# An antibody Fv against a Corynebacterium PadR domain

An arginine near the end of a helix was the landmark of this site, touched by both antibody chains in the starting model. It belongs to the target, a transcription regulator PadR N-terminal domain-containing protein from Corynebacterium.

Target sequence: MTFPQPWIRAFMPTAVLRCLRDGPAHGYAIAQSLEALGFGRPKGGSLYPVLGKLEDAGFIEASWAPSESGPGRKTYAITTKGEAELADAHAMLDQLRASLLDAPTTRKDTK

Starting Fv: VH: QVQLVQSGAEVKKPGASVKVSCKAFGYTFTRLKIHWVRQAPGQGLEWVGWIATDPVYTNYAQKFQGRVTMTRDTSISTAYMELSRLRSDDTAVYYCARGRRGGGALLIWGQGTMVTVSS VL: DIQMTQSPSSVSASVGDRVTIACRASESIVFYLNWYQQRPGKAPQLLIYAASKLQSGVPSRFSGSGSGTDFTLTINSLQPEDFATYYCQQDIYSLATFGGGTKLEIK

Computed backbone of the complex, before any changes:
Amino acid sequence: MTFPQPWIRAFMPTAVLRCLRDGPAHGYAIAQSLEALGFGRPKGGSLYPVLGKLEDAGFIEASWAPSESGPGRKTYAITTKGEAELADAHAMLDQLRASLLDAPTTRKDTK
Amino acid sequence: QVQLVQSGAEVKKPGASVKVSCKAFGYTFTRLKIHWVRQAPGQGLEWVGWIATDPVYTNYAQKFQGRVTMTRDTSISTAYMELSRLRSDDTAVYYCARGRRGGGALLIWGQGTMVTVSS
Amino acid sequence: DIQMTQSPSSVSASVGDRVTIACRASESIVFYLNWYQQRPGKAPQLLIYAASKLQSGVPSRFSGSGSGTDFTLTINSLQPEDFATYYCQQDIYSLATFGGGTKLEIK
Repeated sequence: MTFPQPWIRAFMPTAVLRCLRDGPAHGYAIAQSLEALGFGRPKGGSLYPVLGKLEDAGFIEASWAPSESGPGRKTYAITTKGEAELADAHAMLDQLRASLLDAPTTRKDTK
Repeated sequence: QVQLVQSGAEVKKPGASVKVSCKAFGYTFTRLKIHWVRQAPGQGLEWVGWIATDPVYTNYAQKFQGRVTMTRDTSISTAYMELSRLRSDDTAVYYCARGRRGGGALLIWGQGTMVTVSS
Repeated sequence: DIQMTQSPSSVSASVGDRVTIACRASESIVFYLNWYQQRPGKAPQLLIYAASKLQSGVPSRFSGSGSGTDFTLTINSLQPEDFATYYCQQDIYSLATFGGGTKLEIK
């Protein structure tokens, strides 16, 4: 099952950062990992704009890995800034789940 | 089947270096980081660092900064950890480990390599 | 650096007991907390990841809880194979820091 499209759009940047915790990856490998998370297999027209925005924000960096038998591949790695963004996003998602599923609580009760 | 197989036990004198290997099987070596964790006899687990294999990135625990070097050979799916200027308190079992896909929890562990540093 | 403090350092218990092991981080690690079991002479084995998620193949008598700085591993109805050493480990910011360990011994 895949998530609703509005959720996929809203959370794809977070999902990309999560996938890159495994190590650097090219777009095809990122797409495979997103599918495994229930985001479906994104087309290049939806994935690469998200990668561009993450790169512009400094959350990921790109490099070109040469290939012995073919053209180099663009590989993305999560940066220290991206790791911080991911941790903040995970904390906010945990709070969002509690807010939508649990009774409202004070901030000290959410710890 | 996913597994990590490490090189055999080593005996070294203080001041020497040691290089431990970790060969990966059953997954795409370049997709996942390799961590190194050590355990002195009767002691707890201590993280040494990790290597991302392509492109190469390393992250070392501060305690080991300047003494540890992690490398890899992607053609044989093998990661290496070299520790220099050995002292007796570097005596430990050295494990390599690979994380769960999508997370940093260490799921696949090598069998461990005993490194003994004795004068 | 994030420090991980594990308590108690050892505990004696009997088969069938309920055992609770605590792990505290020096700053928030959200839910980036893992638990491992290590039997003598063996590599560690993952039990719990993301604070509370049970790894495949791990018996349901193991459970994890907590977030932020305070985390707990619970073993309900202790079995003979559960006598081992247990480690917590944080992995926020792609780091890895282990707690000091808790040795669980048969009473």

All structures and effects described here were predicted by computation, and none was checked by experiment. Binder residues carry HC or LC for the heavy or light chain, unprefixed residues are the target's, and numbering is sequential along each chain.

The arginine was R21. HC gathered around the adjoining D22, G23 and P24, while LC lay along the helix running from E83 to D94. Each mutant was made from, and compared with, the best design so far, called the baseline.

## The light chain near R21 and the CDR-H2 edge

LC Y32R was predicted to destabilize the complex severely and was dropped. This CDR-L1 tyrosine had rested against R21, A87 and H90 and hydrogen-bonded to H90, bridging two helices. With arginine, the Fv could not be placed reliably. The fit of the ring was probably important, and a positive charge beside R21 may have added repulsion.

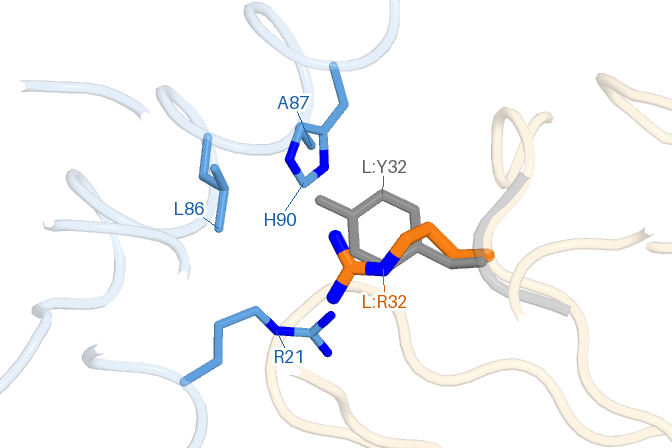
LC Y32R laid onto the earlier design's pose, with the old side chain gray, the new one orange, and target R21, L86, A87 and H90 blue. The close-ups each come from a single predicted structure, whose polar contacts are dashed; the text follows the consensus of the predictions, so the two can differ.

HC D54E with LC S94R weakened predicted binding, so neither was kept. The CDR-H2 aspartate had only grazed P24 and A65, whereas the CDR-L3 serine had hydrogen-bonded to E83. No dependable binding geometry emerged for the mutant. Arginine might seem a natural partner for E83, but it needs far more room than serine. Either replacement could have caused the loss.

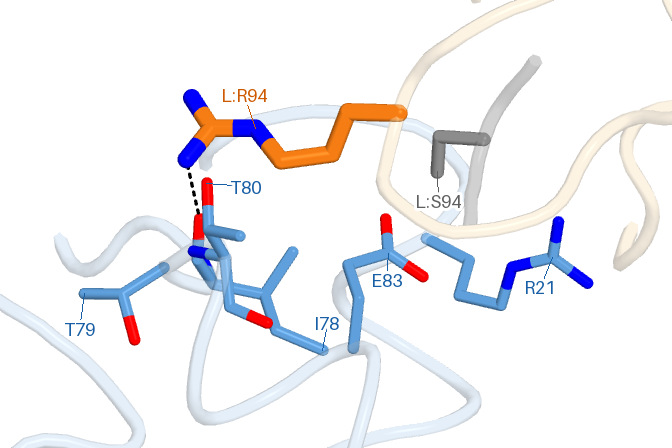
LC S94R with target R21, T80 and E83.

HC D54N was predicted to strengthen binding and became the baseline. Where aspartate had brushed the surface, asparagine formed a hydrogen bond to the backbone of P66, in a target loop. The two side chains are nearly the same size, but the amide can donate a hydrogen bond to a carbonyl oxygen, which a charged aspartate or glutamate cannot. That plausibly explained the gain.

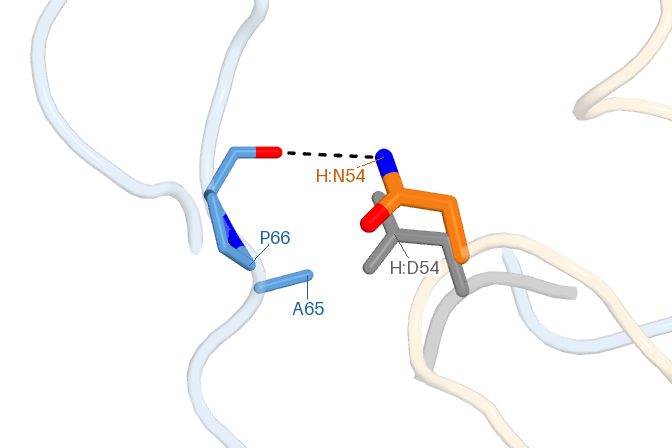
HC D54N beside target A65 and P66.

## The CDR3 loops

HC G102L stabilized the modelled complex and was carried forward. The backbone at this CDR-H3 position hydrogen-bonded to R18 and D22 both before and after the replacement. Leucine added a side chain that settled against C19 and L37, so it probably helped by covering a nonpolar patch on the helices while leaving the polar anchors intact.

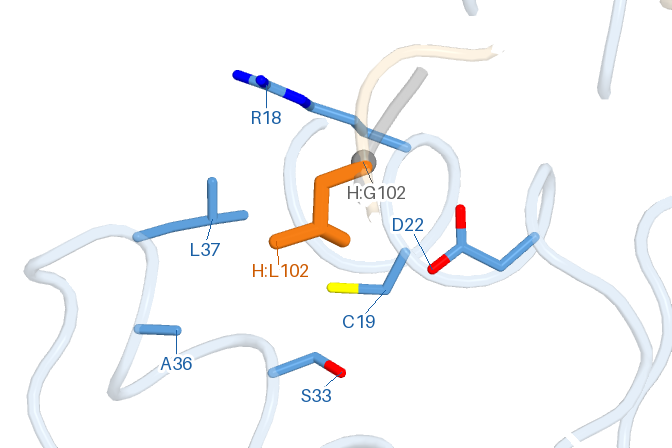
HC G102L among target R18, C19, D22 and L37.

With LC I92Y, predicted binding fell sharply, and the baseline stood. The CDR-L3 isoleucine had sat against A87, but the mutant had no trustworthy docked arrangement. An alanine on a helix lets a partner approach closely, and there may have been too little space for a long, rigid ring.

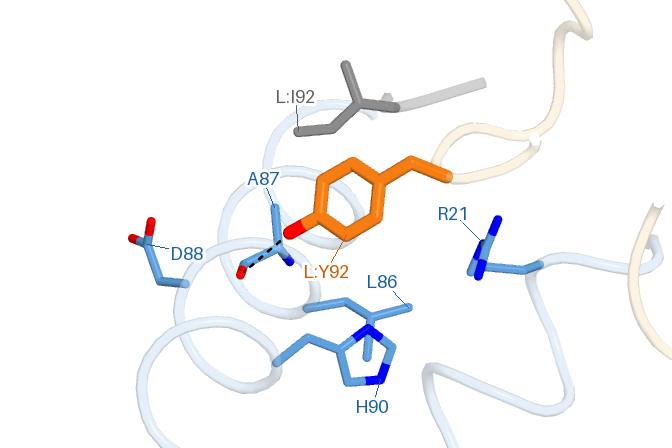
LC I92Y with target R21, A87 and H90.

HC R100G was predicted to weaken binding greatly and was discarded. Arginine and glycine alike made only marginal contact with D22, so the contacts did not explain the result. One possibility is that the arginine supported the shape of CDR-H3, which a glycine would leave more flexible.

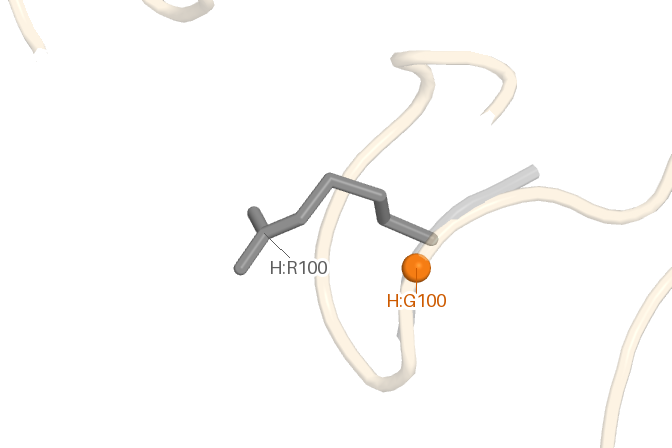
HC R100G, with no target residue near enough to draw.

## The heavy chain around D22 and P24

The double replacement HC Y57I/G103S was predicted to stabilize the complex, and both changes entered the baseline. In CDR-H2, the tyrosine had lain against P24, E61 and A77 and hydrogen-bonded to E61, while isoleucine merely skimmed P24 and A77. In CDR-H3, serine touched D22 as lightly as glycine had. The design thus improved while losing contacts, which left the cause unclear, and this mutant alone could not separate the two replacements.

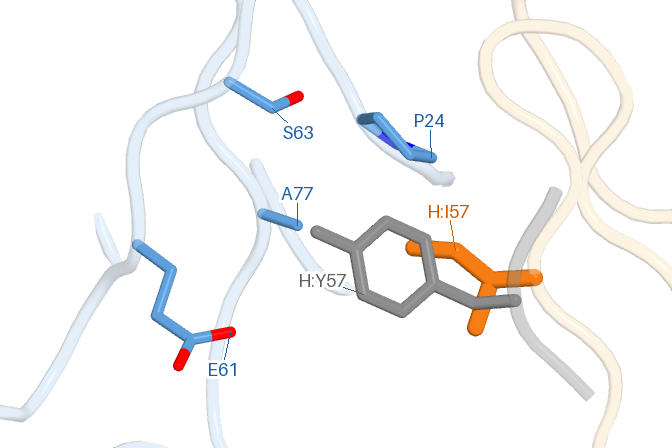
HC Y57I near target P24, E61, S63 and A77.

HC L102G destabilized the predicted complex, so leucine stayed. Returning to glycine kept the backbone hydrogen bond to D22 but gave up the one to R18, along with the packing against C19 and L37. Across the interface, LC S94 also lost its hydrogen bond to R21. This supported the value of covering the nonpolar patch, now in a second sequence background.

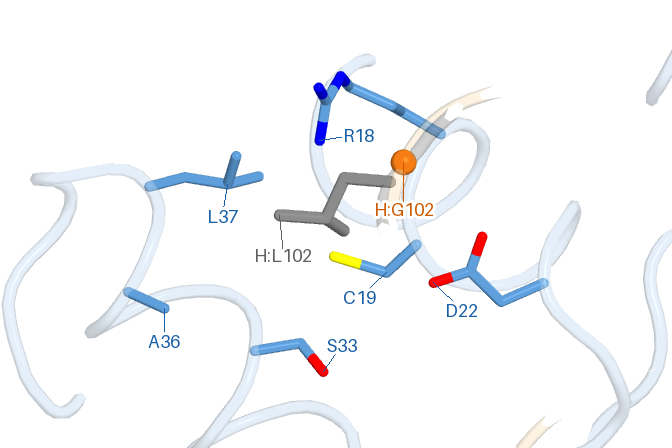
HC L102G with target R18, C19, D22 and L37.

For HC T30V/I57L, the prediction was weaker binding, and the pair was set aside. The CDR-H1 threonine had grazed P24, whereas valine made no lasting contact. In CDR-H2, leucine leaned on P24 more firmly than isoleucine had, though it no longer reached A77. HC R31 also gained a salt bridge to D22 and contact with A25. These added interactions did not account for the decline, and neither replacement could be blamed individually.

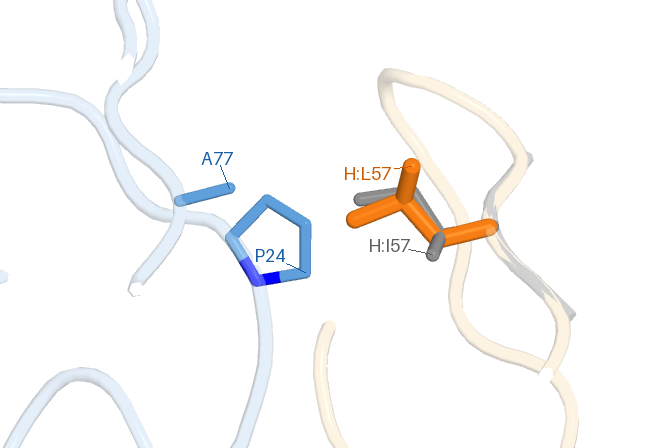
HC I57L beside target P24 and A77.

## The light-chain loops and the H90 helix

LC F31L/Y32W was predicted to destabilize the complex markedly and went no further. The phenylalanine had covered H90 and D94, but leucine held no steady contact with the target. Tryptophan preserved the tyrosine's packing and hydrogen bonding to H90 while losing R21 and A87. Holding H90 was apparently not enough, although the cost could not be divided between the two CDR-L1 positions.

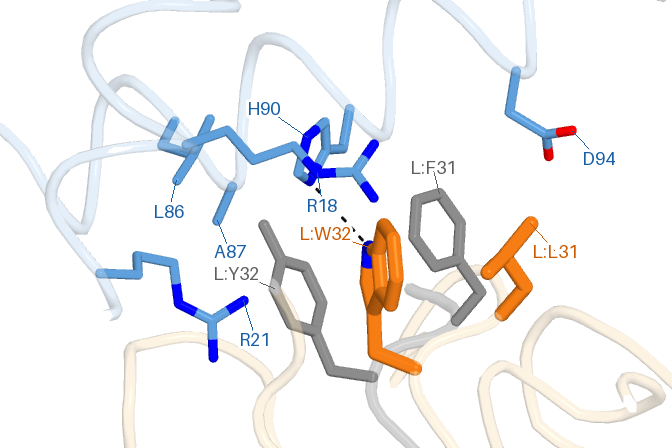
LC F31L/Y32W with target R21, A87, H90 and D94.

LC K53R left predicted binding essentially unchanged, and lysine was retained. Neither side chain at this CDR-L2 position engaged the target consistently, so an exchange that preserved the charge presumably had little to disturb.

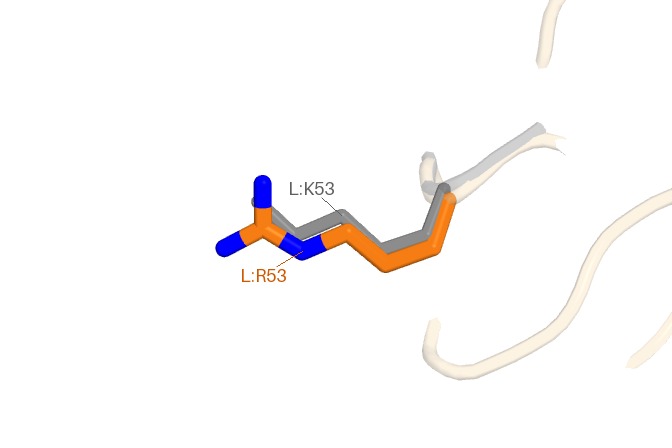
LC K53R, with no target residue within drawing range.

LC D91I/Y93I lowered the computed stability of the complex and was not adopted. The hydrogen bond from LC position 91 to R21 survived, as a backbone interaction can when the side chain changes. At LC position 93, isoleucine still met E83 and A84 but lacked the tyrosine's reach to A87, and LC S94 lost its bond to R21. Reduced coverage of the helix or a shift in CDR-L3 could have been responsible, with either replacement contributing.

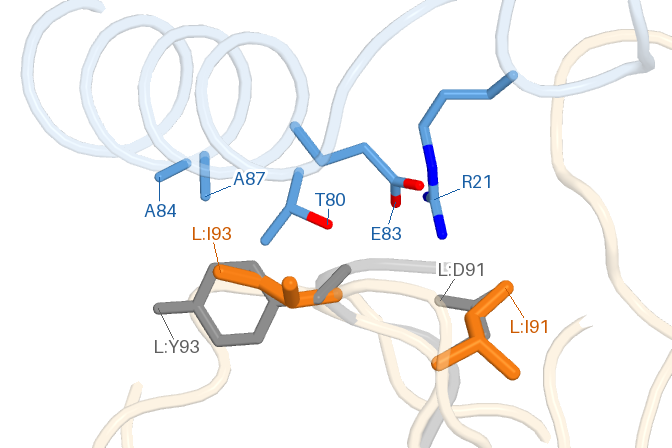
LC D91I/Y93I with target R21, E83, A84 and A87.

## The two flanks of the site

HC I57D was predicted to weaken binding, and isoleucine remained. Its light contacts with P24 and A77 disappeared, and aspartate found no stable partner. A carboxylate is probably a poor match for those nonpolar side chains, particularly with the acidic E61 nearby.

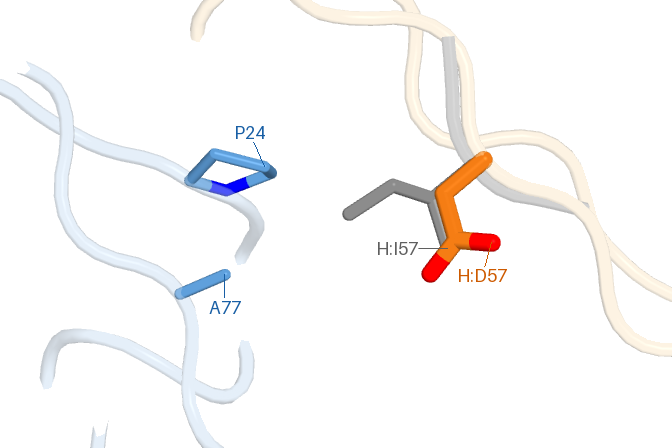
HC I57D near target P24 and A77.

On the other flank, LC I92M gave a less stable predicted complex and was rejected. Methionine still rested on A87, but the neighbouring LC Y93 no longer did. Taken with the tyrosine mutant at LC position 92, this suggested that compact, branched isoleucine fitted the space better than longer side chains, whether rigid or flexible.

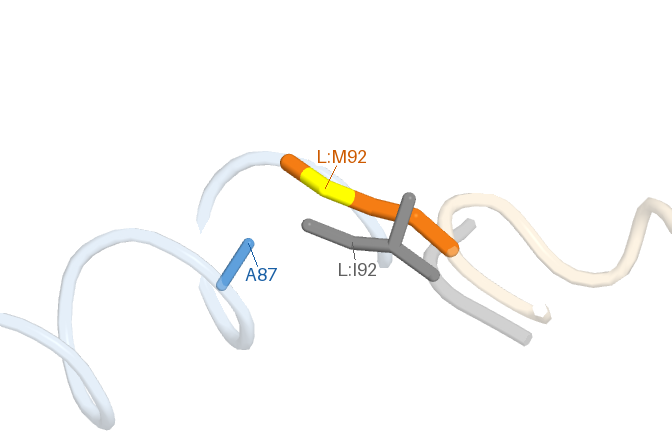
LC I92M beside target A87.

LC V30W brought a large loss of predicted binding, so valine was kept. In CDR-L1 it had touched both H90 and A91, whereas tryptophan retained only A91. The effect spread along the loop, with LC F31 losing D94 and LC Y32 losing its packing against H90. The bulky indole probably displaced its neighbours from the helix.

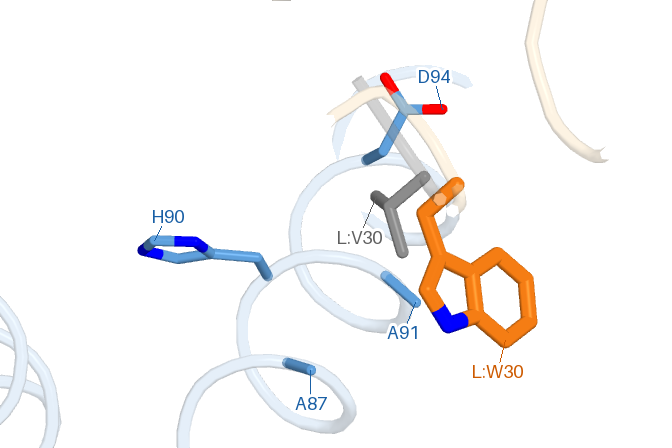
LC V30W with target A87, H90, A91 and D94.

## CDR-H1 and CDR-H3 beside D22

HC K33R made no appreciable difference to predicted stability, and the baseline kept lysine. Both residues hydrogen-bonded to the backbone of R21 and made a main-chain-to-main-chain bond with D22. Packing shifted from D22 and G23 to R21 and D22. Either long, basic side chain seemed able to serve at this CDR-H1 position.

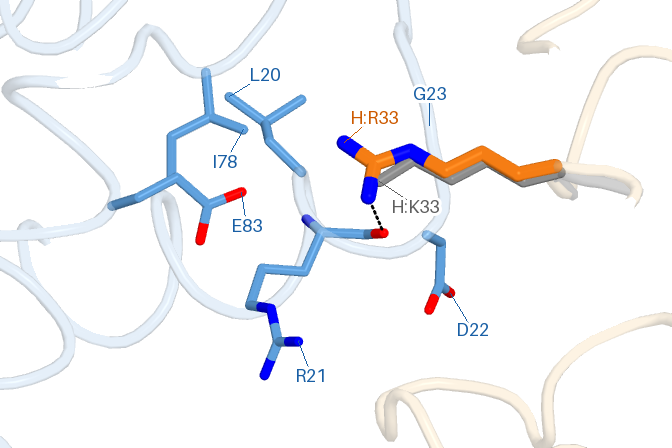
HC K33R with target R21, D22 and G23.

HC S103G was predicted to bind about as well as the baseline, which retained serine. Both residues made only glancing contact with D22. Because this reversion undid half of HC Y57I/G103S at no clear cost, it pointed to HC Y57I as the likely source of that earlier gain.

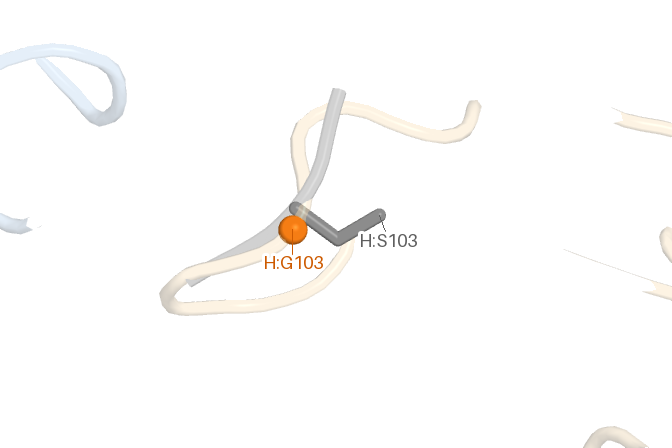
HC S103G, with no target residue close enough to show.

## The interface as a whole

The best design carried HC D54N/Y57I/G102L/G103S with an unchanged LC. It was predicted to bind far more strongly than the start, and its interface was modelled with confidence.

Its sequence: VH: QVQLVQSGAEVKKPGASVKVSCKAFGYTFTRLKIHWVRQAPGQGLEWVGWIATNPVITNYAQKFQGRVTMTRDTSISTAYMELSRLRSDDTAVYYCARGRRLSGALLIWGQGTMVTVSS VL: DIQMTQSPSSVSASVGDRVTIACRASESIVFYLNWYQQRPGKAPQLLIYAASKLQSGVPSRFSGSGSGTDFTLTINSLQPEDFATYYCQQDIYSLATFGGGTKLEIK

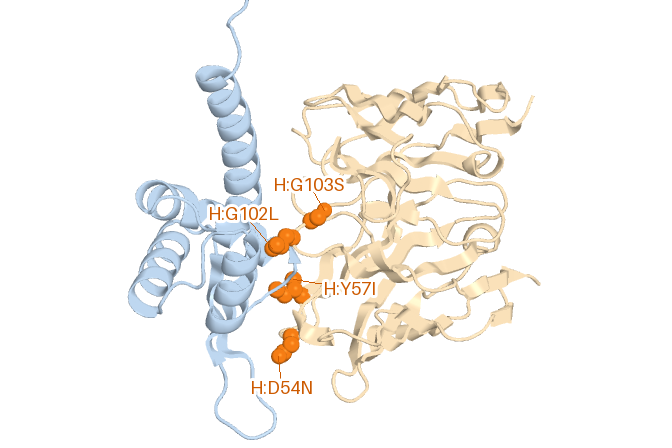
The whole final complex, with the target pale blue, the binder pale orange and the side chains that differ from the start as orange spheres.

At the centre of the site, the predictions favored a network of hydrogen bonds, many involving backbone atoms. HC K33, LC D91 and LC S94 held R21, with the serine also reaching E83, while the main chains of HC K33 and HC L102 held D22. Lysine and arginine both suited HC position 33. HC R31 and HC R101 added bonds to S33 in the final model, though neither was varied.

Elsewhere on HC, the models preferred leucine at 102 to cover C19 and L37, a neutral amide at 54 for the P66 backbone, and isoleucine over tyrosine or aspartate at 57. HC position 103 accepted serine or glycine, but HC R100 was worth preserving despite its scant contact.

Along the H90 helix, the predictions favored compact, branched side chains at LC V30 and LC I92, beside the aromatic rings of LC F31, LC Y32 and LC Y93, although the evidence for LC F31 and LC Y93 came only from paired replacements. They argued against extra bulk at LC positions 30 and 92, arginine at LC position 32, aspartate at HC position 57, and glycine at HC positions 100 and 102.